# Designing a nanobody against a Zavarzinia phage tail assembly protein

The target is a phage tail assembly protein from Zavarzinia: MEISFSEKPRFKAPVKVMRPNDSGGFTTEKFTAHFYVIDHEEQKALRDGAVDPDKEVLRAALCGWDGITEAETKQELGYTDARRDALLNVPYIAIGLAQAYFPSLSNGTTRRKN

The starting nanobody, numbered sequentially along its chain, is: QVQLVETGGGLVQAGGSLRLSCVASGGTSSIFDMGWFRQAPGKERDFVAGIDIGYGETYYQDSVKGRFTISRDNAKNTVYLQMNSLKPEDTAVYYCKASLFYVDRGIGVIDVWGRGTLVTVSS

The predicted pose of the binder on its target:
Amino acid sequence: MEISFSEKPRFKAPVKVMRPNDSGGFTTEKFTAHFYVIDHEEQKALRDGAVDPDKEVLRAALCGWDGITEAETKQELGYTDARRDALLNVPYIAIGLAQAYFPSLSNGTTRRKN
Amino acid sequence: QVQLVETGGGLVQAGGSLRLSCVASGGTSSIFDMGWFRQAPGKERDFVAGIDIGYGETYYQDSVKGRFTISRDNAKNTVYLQMNSLKPEDTAVYYCKASLFYVDRGIGVIDVWGRGTLVTVSS
């Protein structure tokens, strides 16, 4: 069986995750997210009536990652829609994803940050 | 760090009911799946029921479908297993499991287990 790929453009962006720690600071880690480019009209549709519009856009955009592993096997964690939603449900991961996605759209797809 | 505590086990007659509770504490916001496993004497630990925290989808081993119900209370970080129509073959130690993301020297997924609670179903 052949699975069709999305026709939307894709790009990769570095994600910085800053987890609050017990010392009043942050534990900082990185991974790479894979995103679809979602055009203006689709973003508007996703945001309309949404409780958390940014999260709905991220939910539609996030389509993969590199650098997230299963502790027991040390293998790369595979993408599923459930795992995507779980990542977005962790506040400090969701913030990192938002900070990777929305500025990248403002500066164009695939552009690296300074 | 995440800790799981099971309660509600005990001795019950065949045909009876029990309700197990699993309370999660610590950094629970990164939990994305919770479930129940059981281990009968001399056997391997077997899956019983699970719940996806994001979608709330529940799933069951075939032998417990229609008799057991998994549910959750997000406000209390608690997952329940309602066990009805209990049979002697349901006798086991029941373990709660949570799957969660961690952020420390990398980003990954880890499973955390409770200590278990004994369920004995007498004939």

All structures and binding outcomes described here are computed predictions, and none comes from an experiment.

## CDR3 and the target's strands

The first variant is p.Ile107Gly. In the binder's CDR3 loop, Ile107 rests against target Val17, Glu29, Lys30, Phe31 and Ile68, and its backbone hydrogen-bonds to that of target Thr69. The substitution is strongly disfavored by the calculation, so the starting sequence remains the working design. No reliable binding pose emerges. Glycine probably both empties a largely nonpolar patch and loosens the loop.

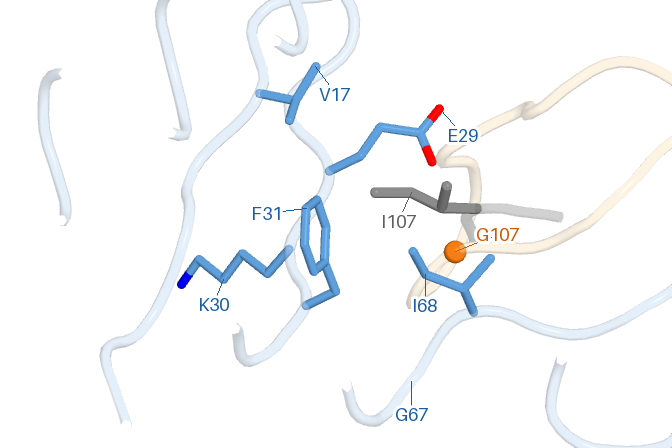
Substitution p.Ile107Gly, with the old side chain in gray, the new residue in orange and target Val17, Phe31, Ile68 and their neighbors in blue. Only one of the repeated predictions is pictured each time, with dashes for its possible hydrogen bonds; the discussion ignores those that don't recur across predictions.

Next comes p.Ser29Gly/p.Asp104Glu/p.Ile107Tyr. Besides the same isoleucine, it replaces binder Ser29, which grazes target Pro91, and binder Asp104, which grazes target Arg19, Thr27 and Glu29. The calculation strongly disfavors the combination and cannot place it with confidence. Tyrosine may be too bulky for the isoleucine's site, although the other substitutions could contribute.

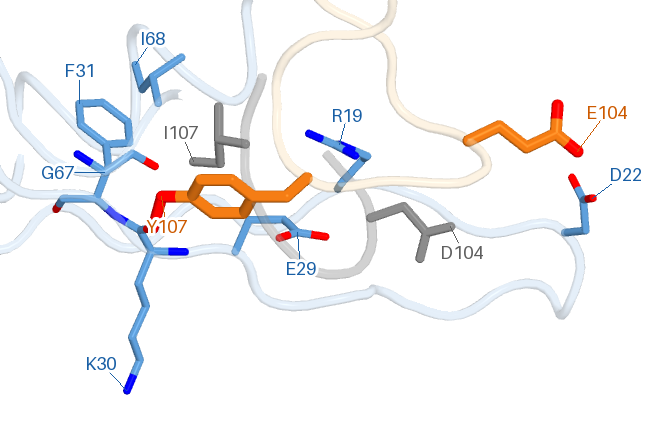
Substitutions p.Asp104Glu/p.Ile107Tyr near target Arg19, Glu29, Phe31 and Ile68.

In p.Asp104Tyr, only that lightly contacting aspartate changes. This variant is disfavored, and its pose is uncertain. The sparse contacts do not explain the loss, though aspartate may support the loop's shape or complement the charge of target Arg19.

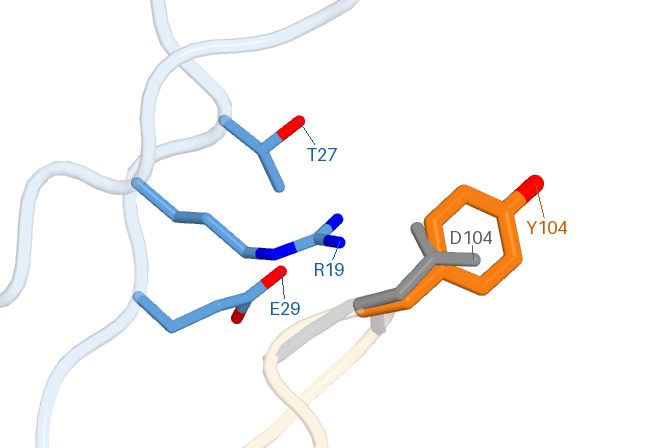
Substitution p.Asp104Tyr beside target Arg19, Thr27 and Glu29.

## Around the target's helices

In CDR2, p.Tyr55Ile replaces a tyrosine that hydrogen-bonds to target Arg59 and lies against target Asp85. The calculation is essentially indifferent, and the working design keeps tyrosine. Isoleucine only brushes Asp85, which suggests that the hydrogen bond adds little to predicted binding here.

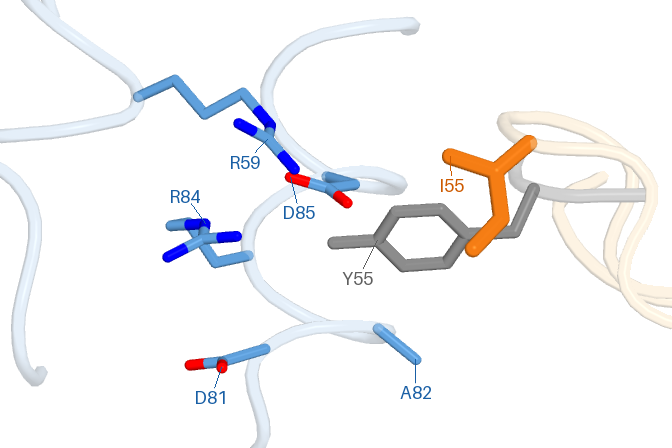
Substitution p.Tyr55Ile with target Arg59, Asp81 and Asp85.

Variant p.Tyr55Asp exchanges the same tyrosine, with the same contacts, for a short acid. It is disfavored by the calculation and yields no dependable pose. Since isoleucine is tolerated, losing the ring is an unlikely explanation by itself. More probably, a negative charge is unwelcome beside target Asp85.

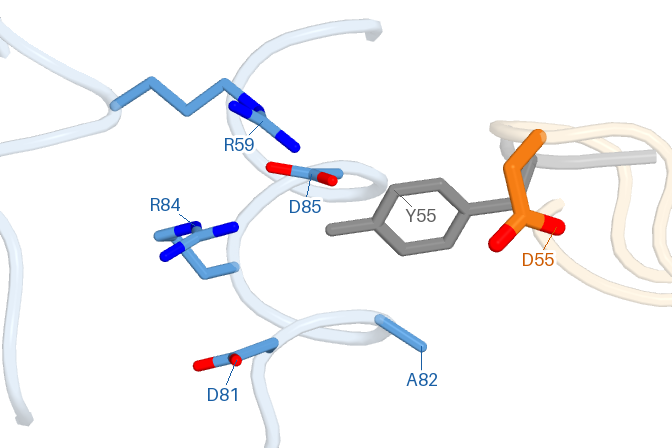
Variant p.Tyr55Asp laid onto the earlier design's pose, near target Arg59, Asp81 and Asp85.

Two aromatic rings are removed in p.Phe32Val/p.Tyr102Gly. Binder Phe32, in CDR1, touches target Ala86, while binder Tyr102, in CDR3, touches target Ala71. The pair is heavily disfavored, with no trustworthy placement on the target. Smaller residues may fail to reach these alanines, and glycine may also slacken CDR3, but the effects cannot be separated.

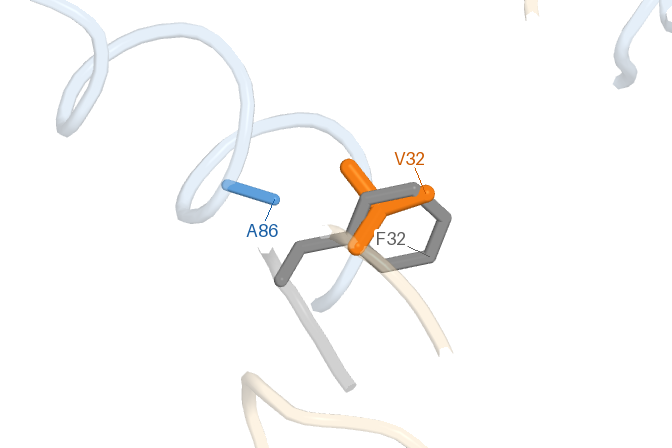
Substitution p.Phe32Val opposite target Ala86.

Both substitutions in p.Phe101Leu/p.Gly108Met lie in CDR3. Phe101 contacts target Ala86, Leu87 and Ile93, whereas Gly108 scarcely meets target Ile68 and Thr69. Favored by the calculation, this variant becomes the working design.

Leu101 retains the contacts with Ala86 and Leu87, and Met108 reaches target Ala71. The pose also shifts, bringing binder Phe32 against target Ala82 and Arg83, and binder Asp52 against Ala82. Meanwhile, binder Tyr102 leaves Ala71, and binder Val103 and Ile107 leave target Val17. The gain may come from this reseating against the helix, and neither substitution can be credited alone.

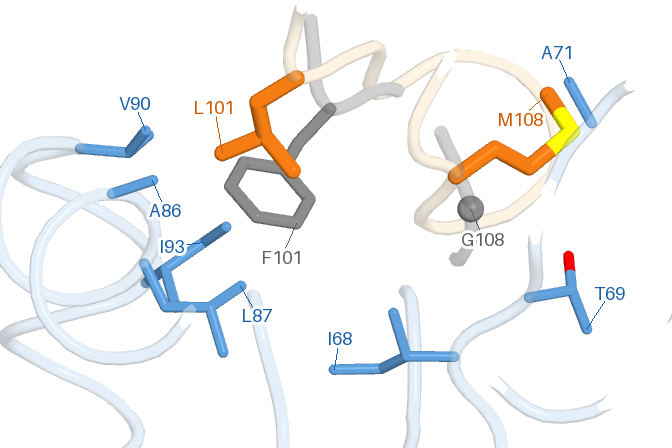
Substitutions p.Phe101Leu/p.Gly108Met among target Ala71, Ala86, Leu87 and Ile93.

Substitution p.Asp52Glu lengthens the CDR2 acid that now touches target Ala82 and sits near the like charge of target Asp85. The calculation favors it, and it is carried forward. Glu52 lies against both target residues. Its extra methylene group plausibly improves packing enough to outweigh any repulsion from Asp85, which remains close.

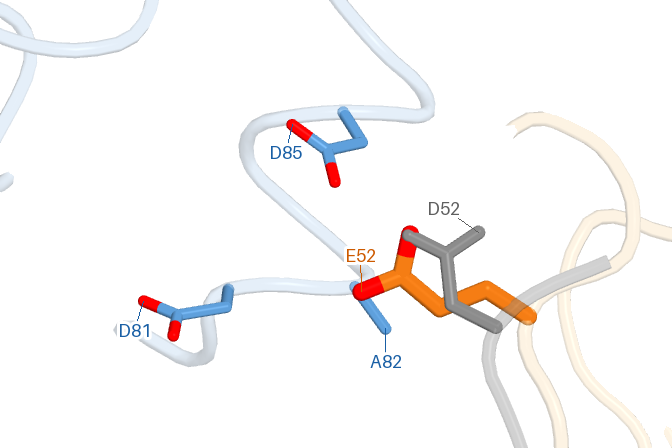
Substitution p.Asp52Glu beside target Asp81, Ala82 and Asp85.

On this new background, p.Tyr55Asp is tried again. Binder Tyr55 now hydrogen-bonds to target Glu56 and leans on target Arg59 and Asp85. The variant is strongly disfavored, and no clear pose is found. An aspartate near target Glu56 and Asp85 would probably crowd negative charges together, despite the neighboring arginine.

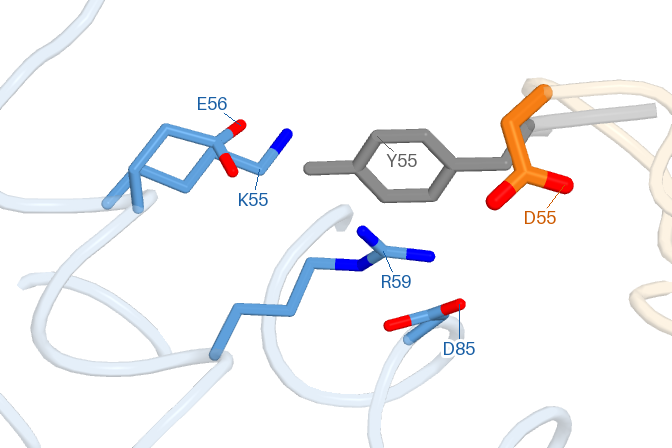
Variant p.Tyr55Asp laid onto the earlier design's pose, with target Lys55, Glu56, Arg59 and Asp85.

Variant p.Glu52Met/p.Arg105Val removes two charges from the binder. Glu52 touches target Ala82 and Asp85, and Arg105 makes a backbone hydrogen bond to target Glu29. The calculation disfavors the pair. Met52 contacts target Asp81 and Ala82, Val105 only skims Glu29, and the backbone hydrogen bond to target Arg19 passes from binder Val103 to Asp104. Any relief of repulsion at position 52 may be outweighed by lost packing on Asp85 or by the disturbance in CDR3.

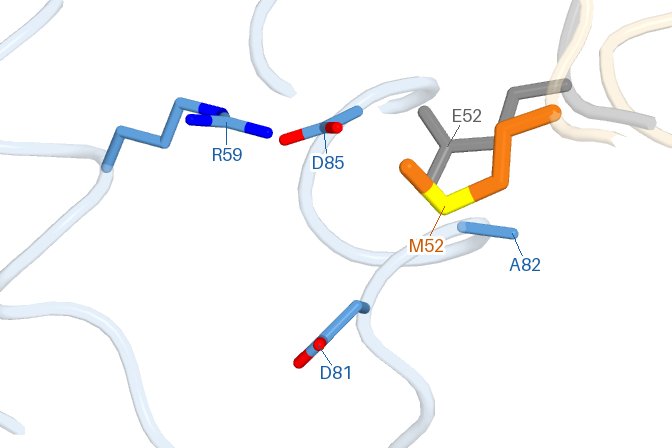
Substitution p.Glu52Met near target Arg59, Asp81, Ala82 and Asp85.

## The CDR3 contact surface and the CDR2 flank

In p.Gly54Phe/p.Met108Tyr/p.Ile110Leu, both loops change. Binder Gly54 makes only glancing contact with target Asn89, while binder Met108 and Ile110 rest on target Ala71. This combination is favored by the calculation, and all three substitutions enter the working design. Phe54 lies against target Lys55 and Asn89, and Tyr108 and Leu110 stay on Ala71, although binder Glu52 no longer packs against target Asp85. The surface added at position 54 is a plausible source of the gain, but no variant isolates it.

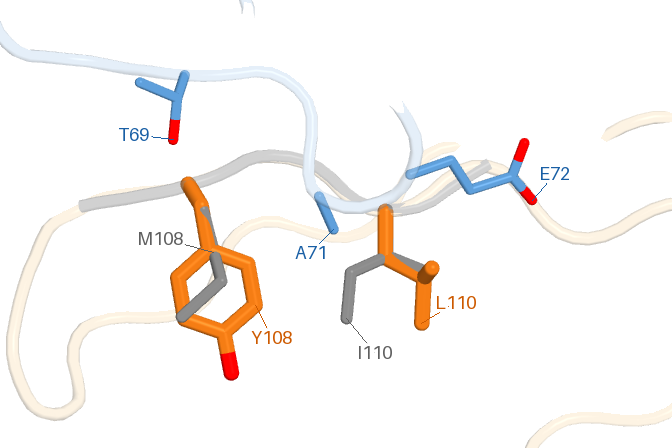
Substitutions p.Met108Tyr/p.Ile110Leu along target Thr69, Ala71 and Glu72.

Variant p.Val103His/p.Ile107Leu replaces two beta-branched CDR3 residues. Val103 touches target Arg19 and Tyr92 and makes a backbone hydrogen bond to Arg19. Ile107 sits on target Phe31 and Ile68 and pairs with the backbone of target Thr69. The calculation strongly disfavors the variant, leaving its pose unresolved. Histidine is larger and more polar than valine, and leucine branches differently from isoleucine, so either could spoil a close fit.

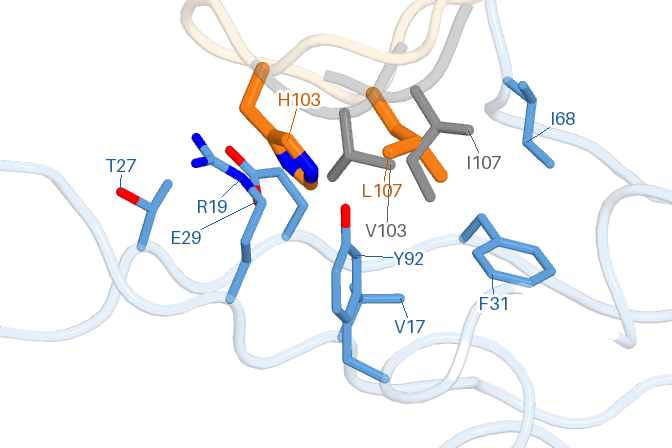
Substitutions p.Val103His/p.Ile107Leu with target Arg19, Phe31, Ile68 and Tyr92.

The same valine changes in p.Tyr59Phe/p.Val103Tyr, along with binder Tyr59, which has no persistent target contact. This pair is disfavored by a wide margin. Phe59 meets target Asp85, and Tyr103 lies against target Arg19 and Glu29 without the valine's backbone hydrogen bond. Binder Tyr108 gains contact with target Thr69, but binder Arg105 loses its bond to Glu29, and binder Leu101 parts from target Leu87. A large ring at position 103 may push CDR3 out of alignment.

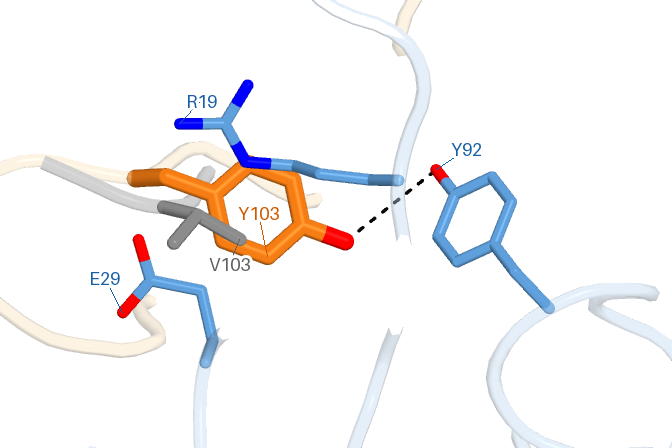
Substitution p.Val103Tyr, with the old binder laid onto the new pose, beside target Arg19, Glu29 and Tyr92.

Variant p.Tyr55Phe/p.Arg105Leu/p.Tyr108Asp alters three contacting binder residues. Tyr55 hydrogen-bonds to target Glu56 and touches target Arg59, Arg105 bonds through its backbone to target Glu29, and Tyr108 covers target Ala71. The set is strongly disfavored by the calculation, and no convincing complex results. Possible causes include the lost hydroxyl at position 55, an altered loop at 105 and a charge facing nonpolar Ala71.

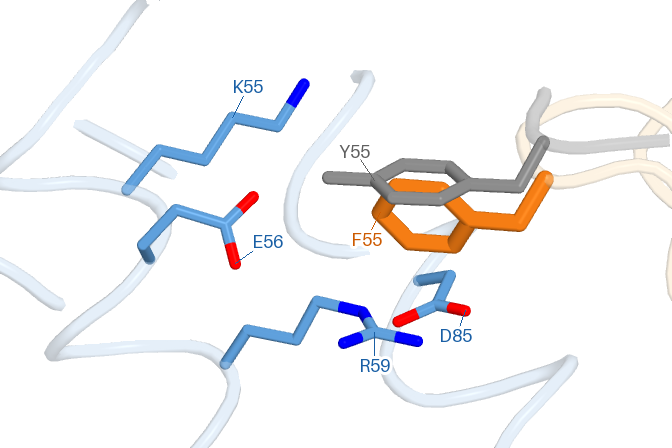
Substitution p.Tyr55Phe near target Lys55, Glu56, Arg59 and Asp85.

In p.Ile107Met/p.Tyr108Trp/p.Asp111Ile, the binder gives up the isoleucine on target Phe31 and Ile68, the tyrosine on target Ala71, and an aspartate that just reaches target Glu72. The calculation heavily disfavors this variant and settles on no reliable pose. The result is consistent with a need for isoleucine's shape at position 107, although the accompanying substitutions may also matter.

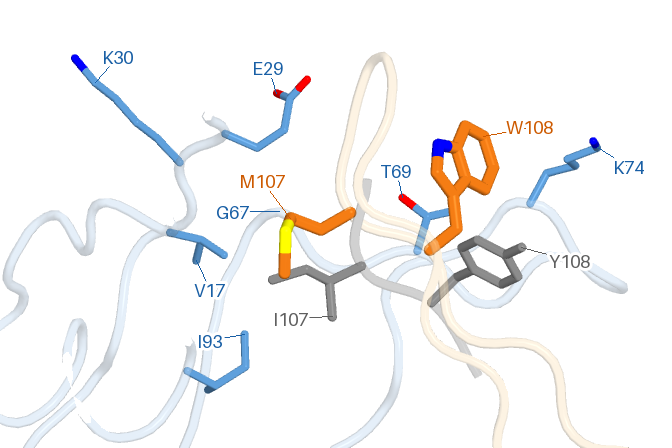
Substitutions p.Ile107Met/p.Tyr108Trp with target Val17, Glu29, Thr69 and nearby residues.

Substitution p.Val109Tyr enlarges a binder residue that touches target Leu77 and forms backbone-to-backbone hydrogen bonds with target Thr69 and Ala71. It is disfavored by the calculation. Tyrosine keeps these local contacts, but the pose moves. Binder Phe32 loses target Ala82 and Arg83, and binder Asp33 also loses Ala82. In exchange, binder Phe32 and Phe54 reach target Val90, and binder Ser29 gains a backbone hydrogen bond to target Arg19. The cost of the larger side chain therefore seems to be paid elsewhere, at the helix.

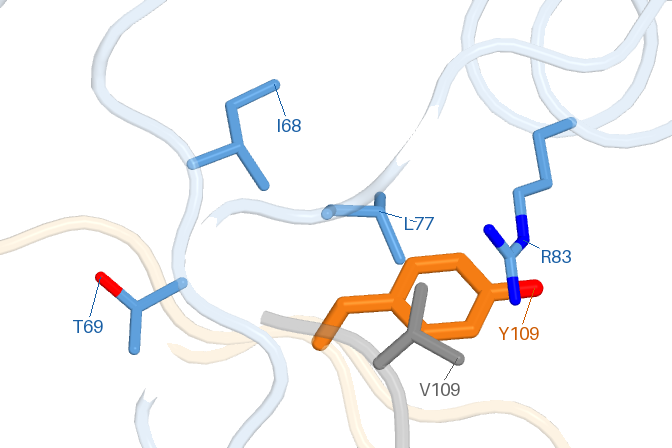
Substitution p.Val109Tyr among target Ile68, Thr69, Leu77 and Arg83.

Variant p.Tyr59His/p.Arg105Lys replaces a CDR2 tyrosine with no steady contact and the CDR3 arginine whose backbone bonds to target Glu29. It is neither favored nor disfavored, so the working design stands. His59 likewise has no steady partner, and Lys105 preserves the bond. Binder Glu57 trades proximity to target Asp85 for target Asp81, which probably leaves the charge balance much as it was.

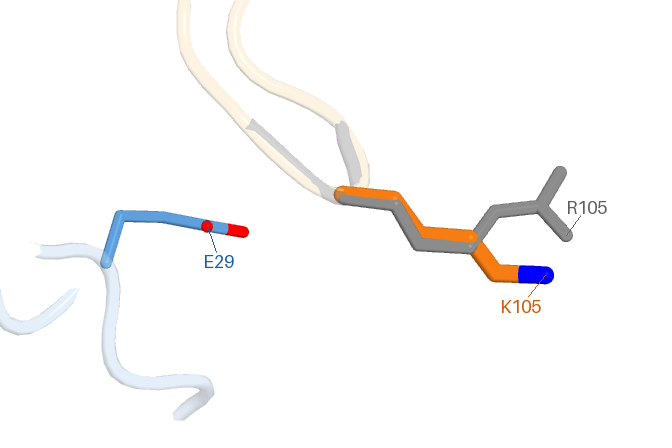
Substitution p.Arg105Lys next to target Glu29.

## The whole interface

The best design carries p.Asp52Glu/p.Gly54Phe/p.Phe101Leu/p.Gly108Tyr/p.Ile110Leu. The calculation strongly favors it over the starting nanobody and predicts its interface with moderate confidence.

Its sequence is: QVQLVETGGGLVQAGGSLRLSCVASGGTSSIFDMGWFRQAPGKERDFVAGIEIFYGETYYQDSVKGRFTISRDNAKNTVYLQMNSLKPEDTAVYYCKASLLYVDRGIYVLDVWGRGTLVTVSS

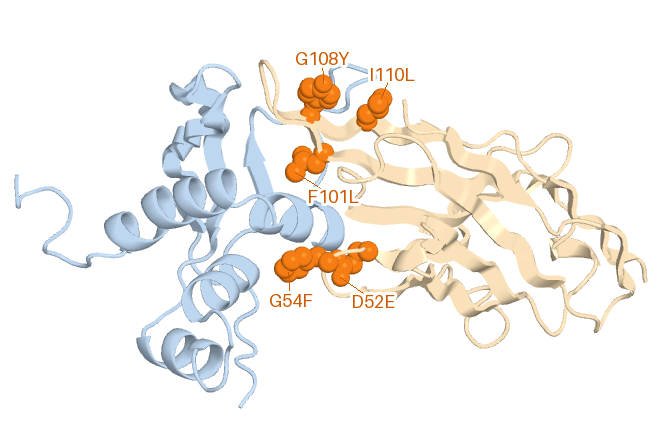
The final complex, with the target in pale blue, the binder in pale orange and side chains that differ from the start as orange spheres.

Against this target, the predictions favor a CDR3 held by backbone hydrogen bonds: binder Val103 to target Arg19, binder Arg105 and Gly106 to target Glu29, and binder Ile107 and Val109 to the target loop containing Thr69 and Ala71. Compact, beta-branched nonpolar side chains suit binder positions 103, 107 and 109. Arginine or lysine serves at 105, while tyrosine at 108 and leucine at 110 cover target Ala71.

On the target's helices, the favored design sets binder Phe32 and Leu101 around target Ala86, and binder Phe54 against target Lys55 and Asn89. Glutamate is preferred to aspartate at binder position 52, tyrosine or isoleucine is acceptable at 55, and binder Glu57 forms a salt bridge with target Arg59.

The predictions argue most directly against aspartate at binder position 55, glycine at 107, and tyrosine at 104 or 109. Combined substitutions also caution against rings at 103, other replacements for Ile107, and shrinking Phe32 and Tyr102 together. Overall, they favor added packing that leaves the CDR3 backbone bonds intact and keeps the binder seated on the helix bearing target Ala82 and Ala86.